# A helical minibinder against a Ferroplasma MaoC family dehydratase

The target was a MaoC family dehydratase from Ferroplasma, possibly a single domain of the full protein. The binding site spanned its N-terminal segment, neighbouring strands and a loop containing a pair of tyrosines. The binder was a 76-residue helical miniprotein.

Target sequence: MNKTIVVTGSRTITEADIIMFAGISGDTHPATTNREYAANTSINGKIIAHGLLVISVSEGLFVMTNYYDWERIPLVTLGFENVRFPNPVFQGDTIHSEISIVSTRNSRSQKDKKVIVFHVEVKNQKGDTVCEYDHPLLVEVEEK

Starting binder: GLFEEMIEQLELMLEIGVITRAEFERARQALERVYEANGNDDDDPAVVEALEREWERQMRRLARLIAERRQRRRRQ

Backbone model:
């Protein structure tokens, strides 16, 4: 539906990333932390990444595009909407994001700010969609 | 159809301020030339392929322009 306006760089999700995220989040489910558990329960025998880690990495990939001047233009994340995880991300998978614009509107409560809704589709090295969501941001409108 | 969806996305890019009106018009014209050269038929797979190739070219060009503009502002 919406045409992709930017394709991000890619990043490999490692077991170290997953273990660190388990530590930060407190979500230590053995599917993400225990190789023996994963070997007996995962469809490919590998440790699986948390869905929220995939979103977190995807956000970082968007930031790295410099599509907005993040250091100069104030912004606030308003949400993650319609989040889906159609396919899992395993340790060793490489992901990137394809981003489009869903809509924009002026902020009712803050002059000179807009709400911009981006659509983010995260894909693995095989081209499978592993995550997708709408991402509303409150962004200061830059004077020209 | 596909061409209309592409133009709508360009309009959103202009509205959020990431591209200029001149950049918008140049990209729009490039897509329009491809569409018209192929009979304005979004249902033809060959037209779809031509439009998708042109879209990718335009998005790469705009991405470079956006990055260059950001770099110049950071040096000022």
């Amino acid at each position: 539906m919406n045409k992709t306006i930017v394709v991000t760089g890619s990043r490999t999700i490692t077991e170290a990333d997953i273990i660190m995220f388990a530590g930060i989040s407190g979500d230590t489910h053995p599917a993400t932390t225990n190789r023996e558990y994963a070997a007996n329960t995962s469809i490919n025998g590998k440790i699986i990444a948390h869905g929220l880690l995939v979103i977190s990495v995807s956000e970082g990939l968007f930031v790295m595009t410099n599509y907005y001047d993040w250091e100069r233009i104030p912004l606030v994340t308003l949400g993650f909407e319609n989040v889906r995880f159609p396919n899992p991300v395993f340790q060793g998978d490489t992901i990137h994001s394809e981003i489009s614009i869903v809509s924009t509107r002026n902020s009712r409560s803050q002059k000179d700010k807009k709400v911009i809704v981006f659509h983010v589709e995260v894909k693995n090295q095989k081209g499978d969609t592993v995550c997708e969501y709408d991402h509303p941001l409150l962004v200061e409108v830059e004077e020209k | 159809g596909l061409f209309e969806e592409m133009i709508e996305q360009l309009e959103l890019m202009l509205e959020i301020g990431v591209i200029t009106r001149a950049e918008f018009e140049r990209a729009r014209q490039a897509l329009e030339r491809v569409y018209e050269a192929n009979g304005n038929d979004d249902d033809d797979p060959a037209v779809v392929e031509a439009l998708e190739r042109e879209w990718e070219r335009q998005m790469r060009r705009l991405a470079r322009l956006i990055a260059e503009r950001r770099q110049r502002r950071r040096r000022q």

All structures and outcomes here were computed, and no affinity was measured. Each variant was built on the best design so far and compared with it.

In the starting model, binder helix 1 lay against target Lys3, Ile5 and the strand from Ile101 to Thr104. Helix 3 ran from target Lys3 to the loop holding Tyr67, Tyr68 and Asp69.

## The Ile101 strand and the tyrosine loop

L12M + R72A left predicted affinity essentially unchanged and was not kept. In helix 1, binder Leu12 had touched only target Ile101, whereas the longer, flexible methionine also reached Ser103 and Thr104. Binder Met13 lost its packing on target Ile101, perhaps offsetting that gain, and binder Glu15 exchanged packing on target Thr104 for a hydrogen bond. Binder position 72, in helix 3, made no lasting contact in either form.

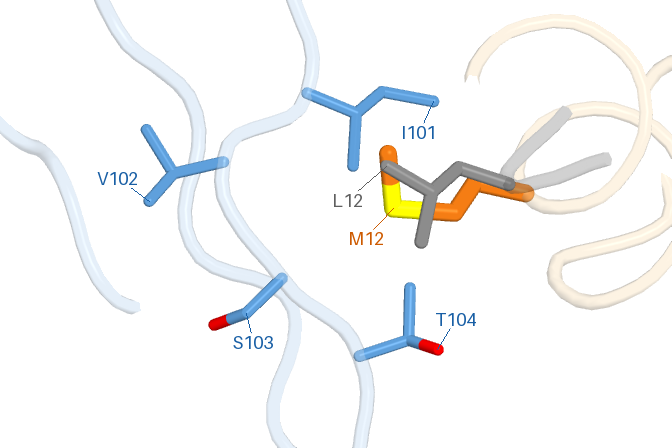
L12M beside target Ile101 to Thr104, with the old side chain gray, the new one orange and target residues blue. The close-ups each come from a single predicted structure, whose polar contacts are dashed; some don't hold up in repeat predictions, and the text doesn't count them.

With L12Y + R70N, predicted affinity fell sharply. Binder Leu12 had rested on target Ile101, while Arg70, in helix 3, had hydrogen-bonded to the backbone of target Tyr67 and lain against Asp69. The variant had no reliable placement, so its contacts could not be read. A rigid aromatic ring may have fitted poorly against the strand.

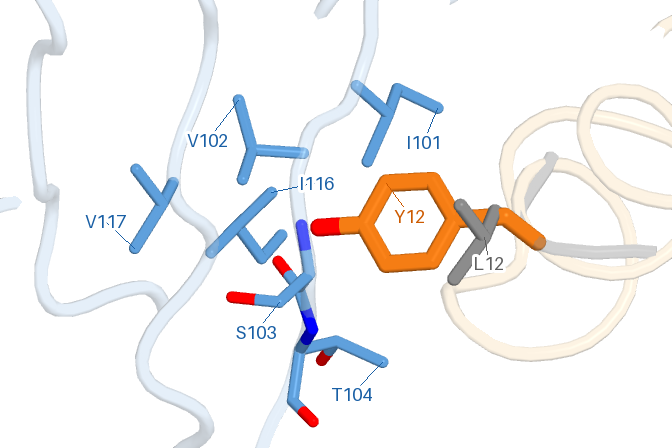
L12Y, overlaid on the earlier design's pose, near target Ile101 to Thr104, Ile116 and Val117.

V18S + R70Q + R73I underperformed badly in silico. Binder Val18, in the loop after helix 1, had covered target Tyr67 and Tyr68, a role that a small polar serine would be expected to fill poorly. Replacing binder Arg73 removed a positive charge near target Arg72, but any benefit was hidden in a variant that could not be docked with confidence.

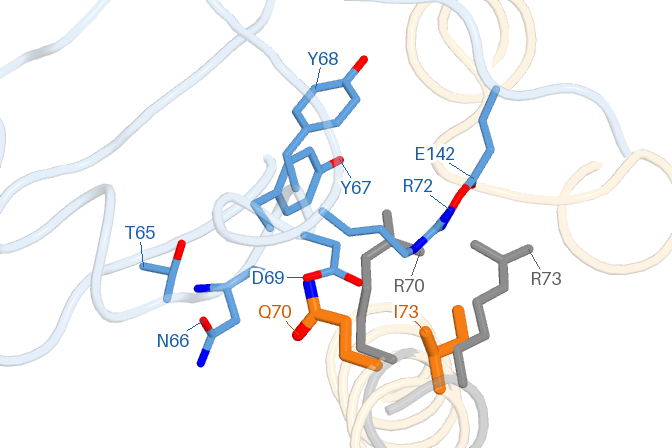
R70Q and R73I, overlaid on the earlier design's pose, by target Thr65 to Asp69 and Arg72.

The modelled interface deteriorated severely with Q9M + E15H + R70F. In helix 1, binder Gln9 had nestled among target Lys3, Ile5 and Ile101 and hydrogen-bonded to the Ile101 backbone, while binder Glu15 had touched target Thr104. No dependable complex emerged. Methionine and phenylalanine could not have reproduced the side-chain hydrogen bonds of binder Gln9 and Arg70, a plausible cause.

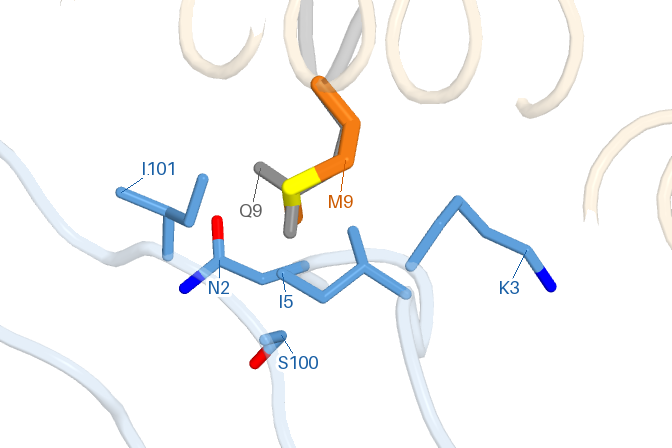
Q9M, overlaid on the earlier design's pose, among target Asn2, Lys3, Ile5, Ser100 and Ile101.

## The N-terminal segment and both binder helices

M6W + M59Y + R70T brought a large drop in predicted affinity. Binder Met6 in helix 1 and Met59 in helix 3 had lain against target Lys3 and Ile5, respectively. Aromatic rings may have crowded this surface, or threonine may have been too short to reach the target's Tyr67 backbone. The uncertain pose could not distinguish these explanations.

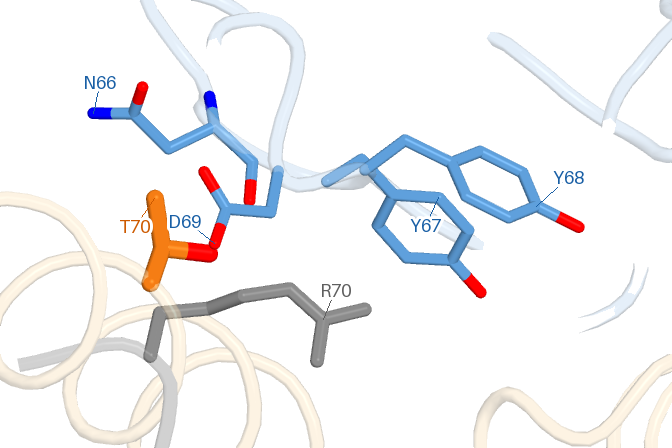
R70T, overlaid on the earlier design's pose, next to target Asn66 to Asp69.

Q9F + L12Q + R74L fared far worse in silico. It removed the amide of binder Gln9, which had bonded to the target's Ile101 backbone, and put a polar group where binder Leu12 had met that residue's hydrophobic side chain. Binder Arg74, in helix 3, had only grazed target Glu71. No trustworthy pose resulted, and the swap of polarity on helix 1 seemed the likelier cause.

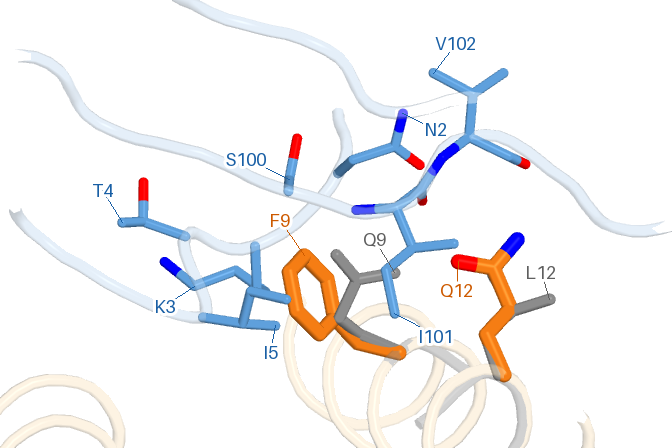
Q9F and L12Q, overlaid on the earlier design's pose, facing target Asn2 to Ile5 and Ser100 to Val102.

Predicted affinity rose with L12M + E52D + R70N, which became the best design so far. Binder Met12 again spread across target Ile101, Ser103 and Thr104, and Asp52, in helix 3, preserved the salt bridge to target Lys3. Binder Asn70 hydrogen-bonded to the backbone of both target Asn66 and Tyr67, where arginine had bonded only to Tyr67. Some helix 1 packing was lost, including binder Ile16 on target Phe118.

Since L12M had made little difference alongside R72A, the gain may have come from helix 3. A compact amide plausibly suited the loop's exposed backbone, although R70N had not been enough when paired with L12Y.

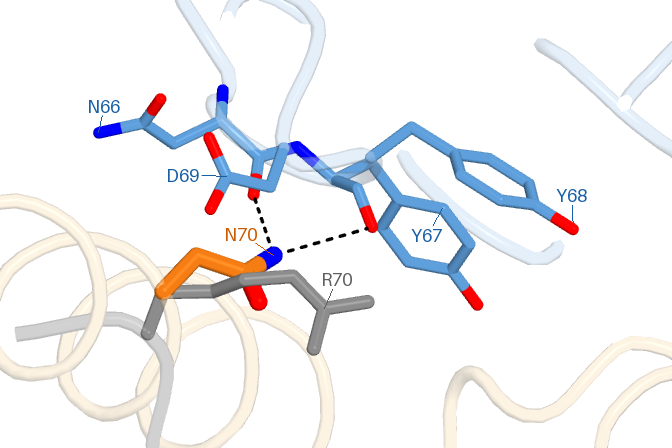
R70N beside target Asn66, Tyr67, Tyr68 and Asp69.

## Helix 3 along the target backbone

The modelled interface improved with A63Q + Q71L, and both mutations were carried forward. Binder Ala63 had scarcely reached target Val6 and Tyr67, whereas glutamine lay against Val6 and hydrogen-bonded to the backbone of Val7. Binder Leu71 settled onto target Asn66, which glutamine had only brushed. Each mutation turned a marginal contact into a fuller one, so neither could take sole credit.

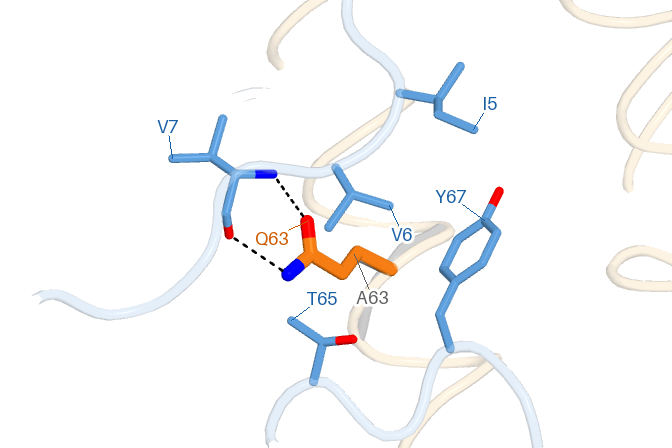
A63Q near target Ile5, Val6, Val7, Thr65 and Tyr67.

D52E + N70R, which restored two starting residues, lowered predicted affinity steeply. Binder Glu52 still paired with target Lys3. Binder Arg70 touched target Asn66, Tyr68 and Asp69 and kept the Tyr67 backbone bond, but the bond to Asn66 disappeared, as did the packing of binder Leu71 there. This suggested that a close fit at target Asn66 mattered more than broad contact with the loop.

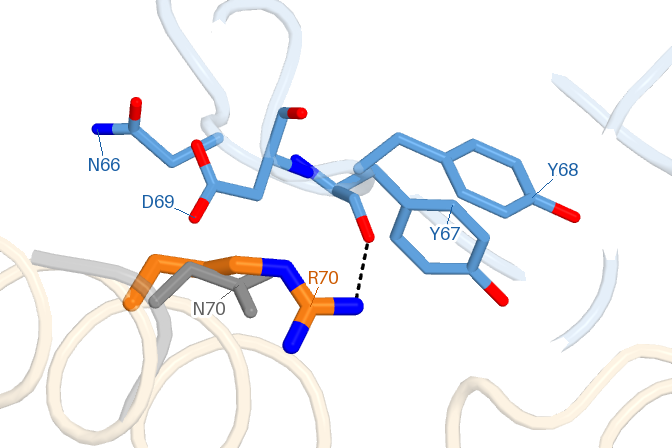
N70R against target Asn66 to Asp69.

M12Y + W55Y + Q63S underperformed by a wide margin in silico. Binder Met12 had followed target Ile101 to Thr104, and binder Trp55, in helix 3, had covered target Lys3 while bonding to the Thr4 backbone. Tyrosine changed the shape at both positions, and serine probably lacked the reach of binder Gln63 toward target Val7. The pose was too uncertain to apportion the loss.

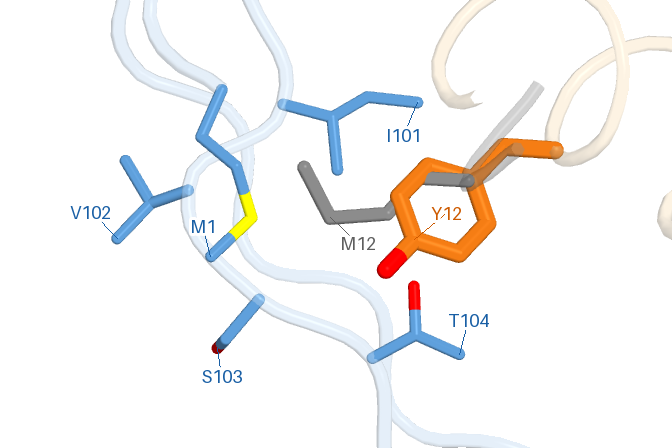
M12Y with target Met1 and Ile101 to Thr104.

## The end of helix 1

Under E15Y + N70S the modelled interface deteriorated markedly. Binder Glu15 had by then formed a hydrogen bond to target Thr104 and a salt bridge to Lys114. Tyrosine lay against both and hydrogen-bonded to target Asn106 and Lys114, but gave up the charge pair. Binder Ser70 retained only the Asn66 backbone bond on the target loop, and binder Gln9 and Met12 lost some packing on the strand. The new tyrosine contacts evidently did not compensate.

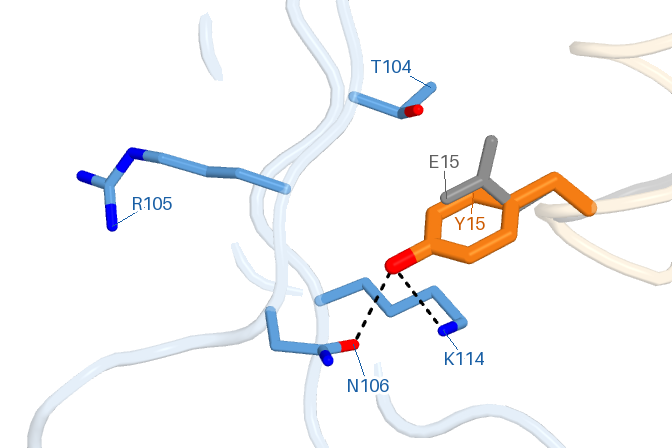
E15Y beside target Thr104, Arg105, Asn106 and Lys114.

E15P + R73Q outperformed the best design so far in silico and replaced it. Binder Pro15 gave up glutamate's polar bonds and only skimmed the target, and binder Met12 slipped off target Thr104. However, binder Leu14 now met target Glu143, the backbone of binder Gly17 bonded to target Lys144, and binder Gln9 gained a bond to the target's Lys3 backbone. Proline may have reshaped the end of the helix.

Binder Gln73, meanwhile, replaced a like-charge approach to target Arg72 with a hydrogen bond. Either mutation could have driven the gain.

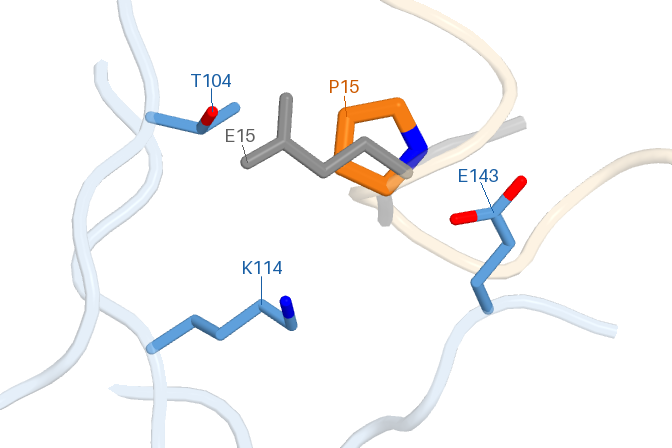
E15P near target Thr104, Lys114 and Glu143.

Predicted affinity dropped heavily with L14D + I16V. Aspartate put a negative charge where binder Leu14 had touched target Glu143, inviting repulsion. Valine shortened binder Ile16, which had sat among target Ile101, Thr104, Ile116 and Phe118, and may have left a gap. Both explanations remained tentative without a credible pose.

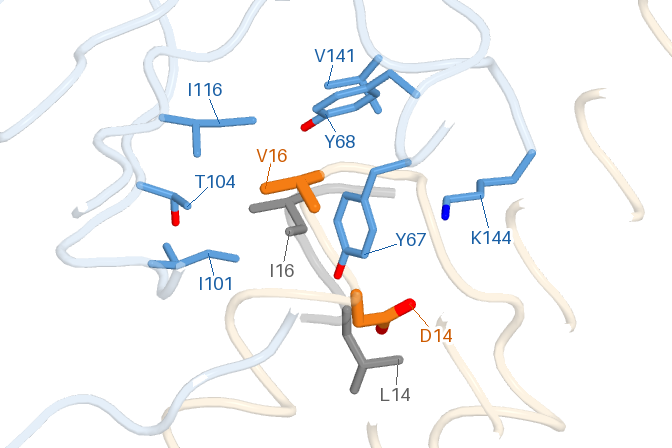
I16V and L14D, with target Tyr67, Tyr68, Ile101, Thr104, Ile116, Val141 and Lys144.

## Polar contacts on helices 1 and 3

Q9V + N70Y did much worse in silico and gave no convincing complex. Binder Gln9 had bridged the backbones of target Lys3 and Ile101, while binder Asn70 had linked those of target Asn66 and Tyr67. Valine had no polar group, and tyrosine held its hydroxyl much farther out, so probably neither could replace an amide.

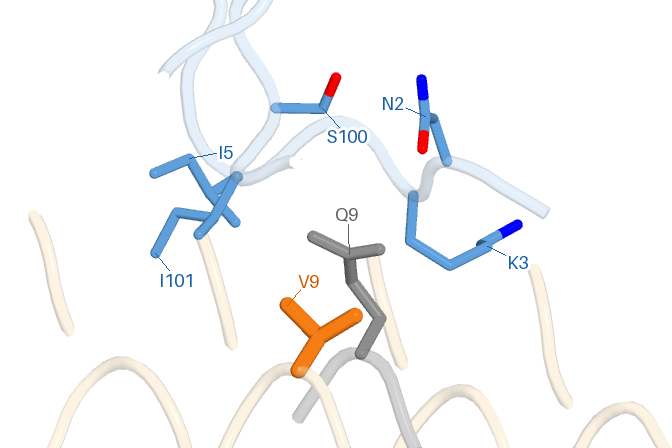
Q9V among target Asn2, Lys3, Ile5, Ser100 and Ile101.

L14F + R74T caused a large fall in predicted affinity. In the best design so far, binder Arg74 had come to form salt bridges with target Asp69 and Glu71 and a hydrogen bond to Asn66. Threonine lacked the charge and length for that role, while phenylalanine added bulk beside target Glu143. With the placement unresolved, neither effect could be singled out.

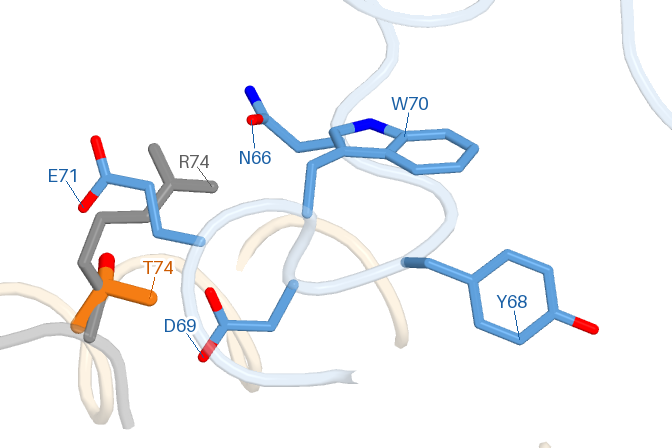
R74T, overlaid on the earlier design's pose, near target Asn66 and Tyr68 to Glu71.

The modelled interface deteriorated greatly with M6L + N70R. A branched leucine replaced binder Met6 against target Lys3, and arginine displaced the amide bonded to the target loop. No reliable contacts were available, but the result echoed D52E + N70R and strengthened the case for asparagine at binder position 70.

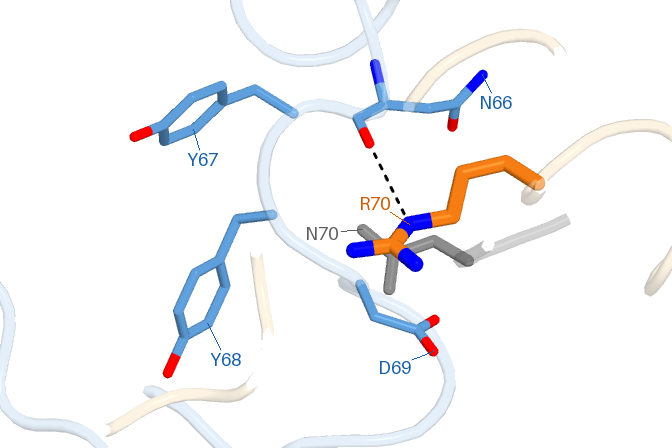
N70R alongside target Asn66, Tyr67, Tyr68 and Asp69.

## The target's chain ends and hydrophobic patch

R21I + L71M sent predicted affinity far down. Binder Arg21, in helix 2, had formed a salt bridge with target Glu143, whereas isoleucine made no lasting contact. Binder Met71 only grazed target Asn66. Binder Leu14 also left target Glu143, and binder Ile16 lost its backbone bond to target Tyr68 and its packing on Ile101, suggesting that the disturbance spread into helix 1.

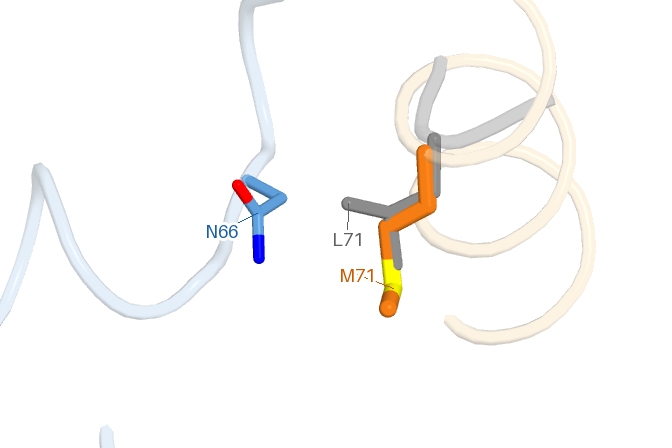
L71M next to target Asn66.

R21W + D52Y also underperformed heavily in silico. Binder Trp21 found no stable partner and Tyr52 lay against target Met1, so the salt bridges from these positions to target Glu143 and Lys3 were gone. Binder Glu5 picked up target Lys3, but binder Leu14 again lost target Glu143. Aromatic bulk appeared a poor substitute for complementary charge.

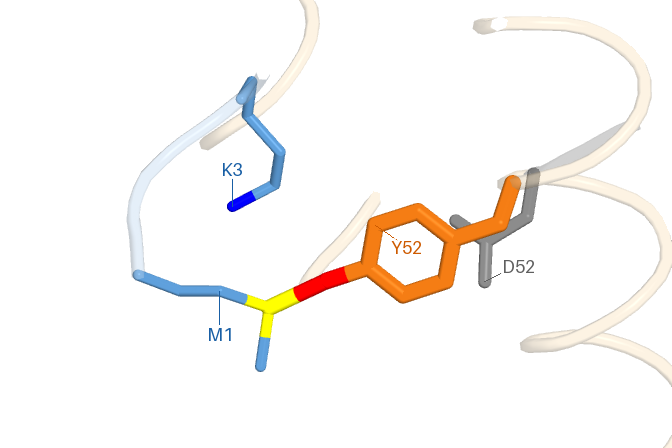
D52Y near target Met1 and Lys3.

With L2I + I16L + N70F, the modelled interface deteriorated substantially. Binder position 2, in helix 1, lost only a faint touch on target Lys3. Binder Leu16 kept target Ile116 and Phe118 but lost Ile101, Thr104 and the backbone bond to Tyr68, suggesting that isoleucine's branching fitted better. Binder Phe70 rested on target Asn66 without hydrogen bonds. Binder Leu14 and Gly17 released the target's C-terminal tail, and new packing by binder Met13 and Pro15 did not make up the difference.

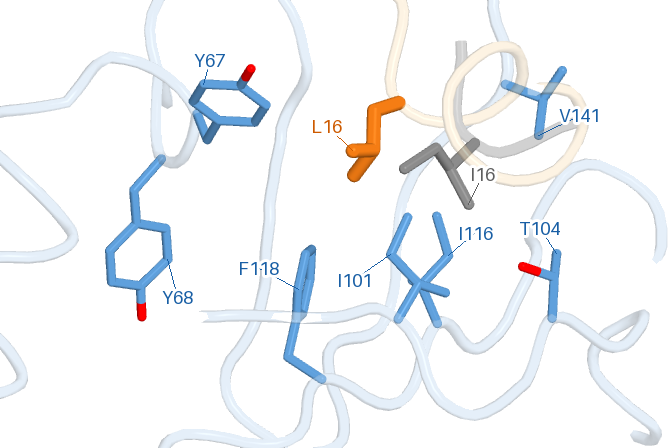
I16L among target Tyr67, Tyr68, Ile101, Thr104, Ile116, Phe118 and Val141.

## The whole interface

The best design overall carried L12M + E15P + E52D + A63Q + R70N + Q71L + R73Q. It far outperformed the starting binder in silico, with a confidently modelled interface.

Final binder: GLFEEMIEQLEMMLPIGVITRAEFERARQALERVYEANGNDDDDPAVVEALDREWERQMRRLQRLIAERNLRQRRQ

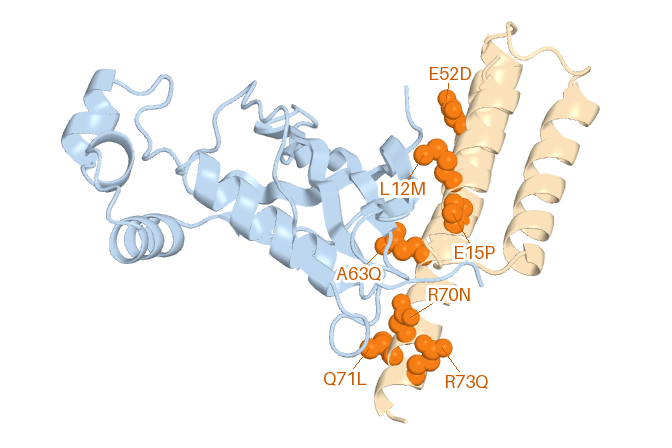
The final complex, with the target pale blue, the binder pale orange and side chains that differ from the start as orange spheres.

Although mutations were always tested in combination, the predictions favored amides facing the target's exposed backbone: binder Gln9 toward target Lys3 and Ile101, Gln63 toward Val7, and Asn70 toward Asn66 and Tyr67. They also favored close nonpolar packing, with binder Met12, Met13 and Ile16 around target Ile101, Val18 over the tyrosines, Trp55 on Lys3 and Leu71 on Asn66. Proline was accommodated at binder position 15.

At the edges, the models preferred complementary charge, pairing binder Asp52 with target Lys3, Arg21 with Glu143, and Arg74 with Asp69 and Glu71, while neutral binder Gln73 faced target Arg72. The changes to avoid, judging by the variants that carried them, were aromatic rings at binder positions 12 and 70, loss of the amides or salt bridges, and even conservative substitutions of binder Ile16.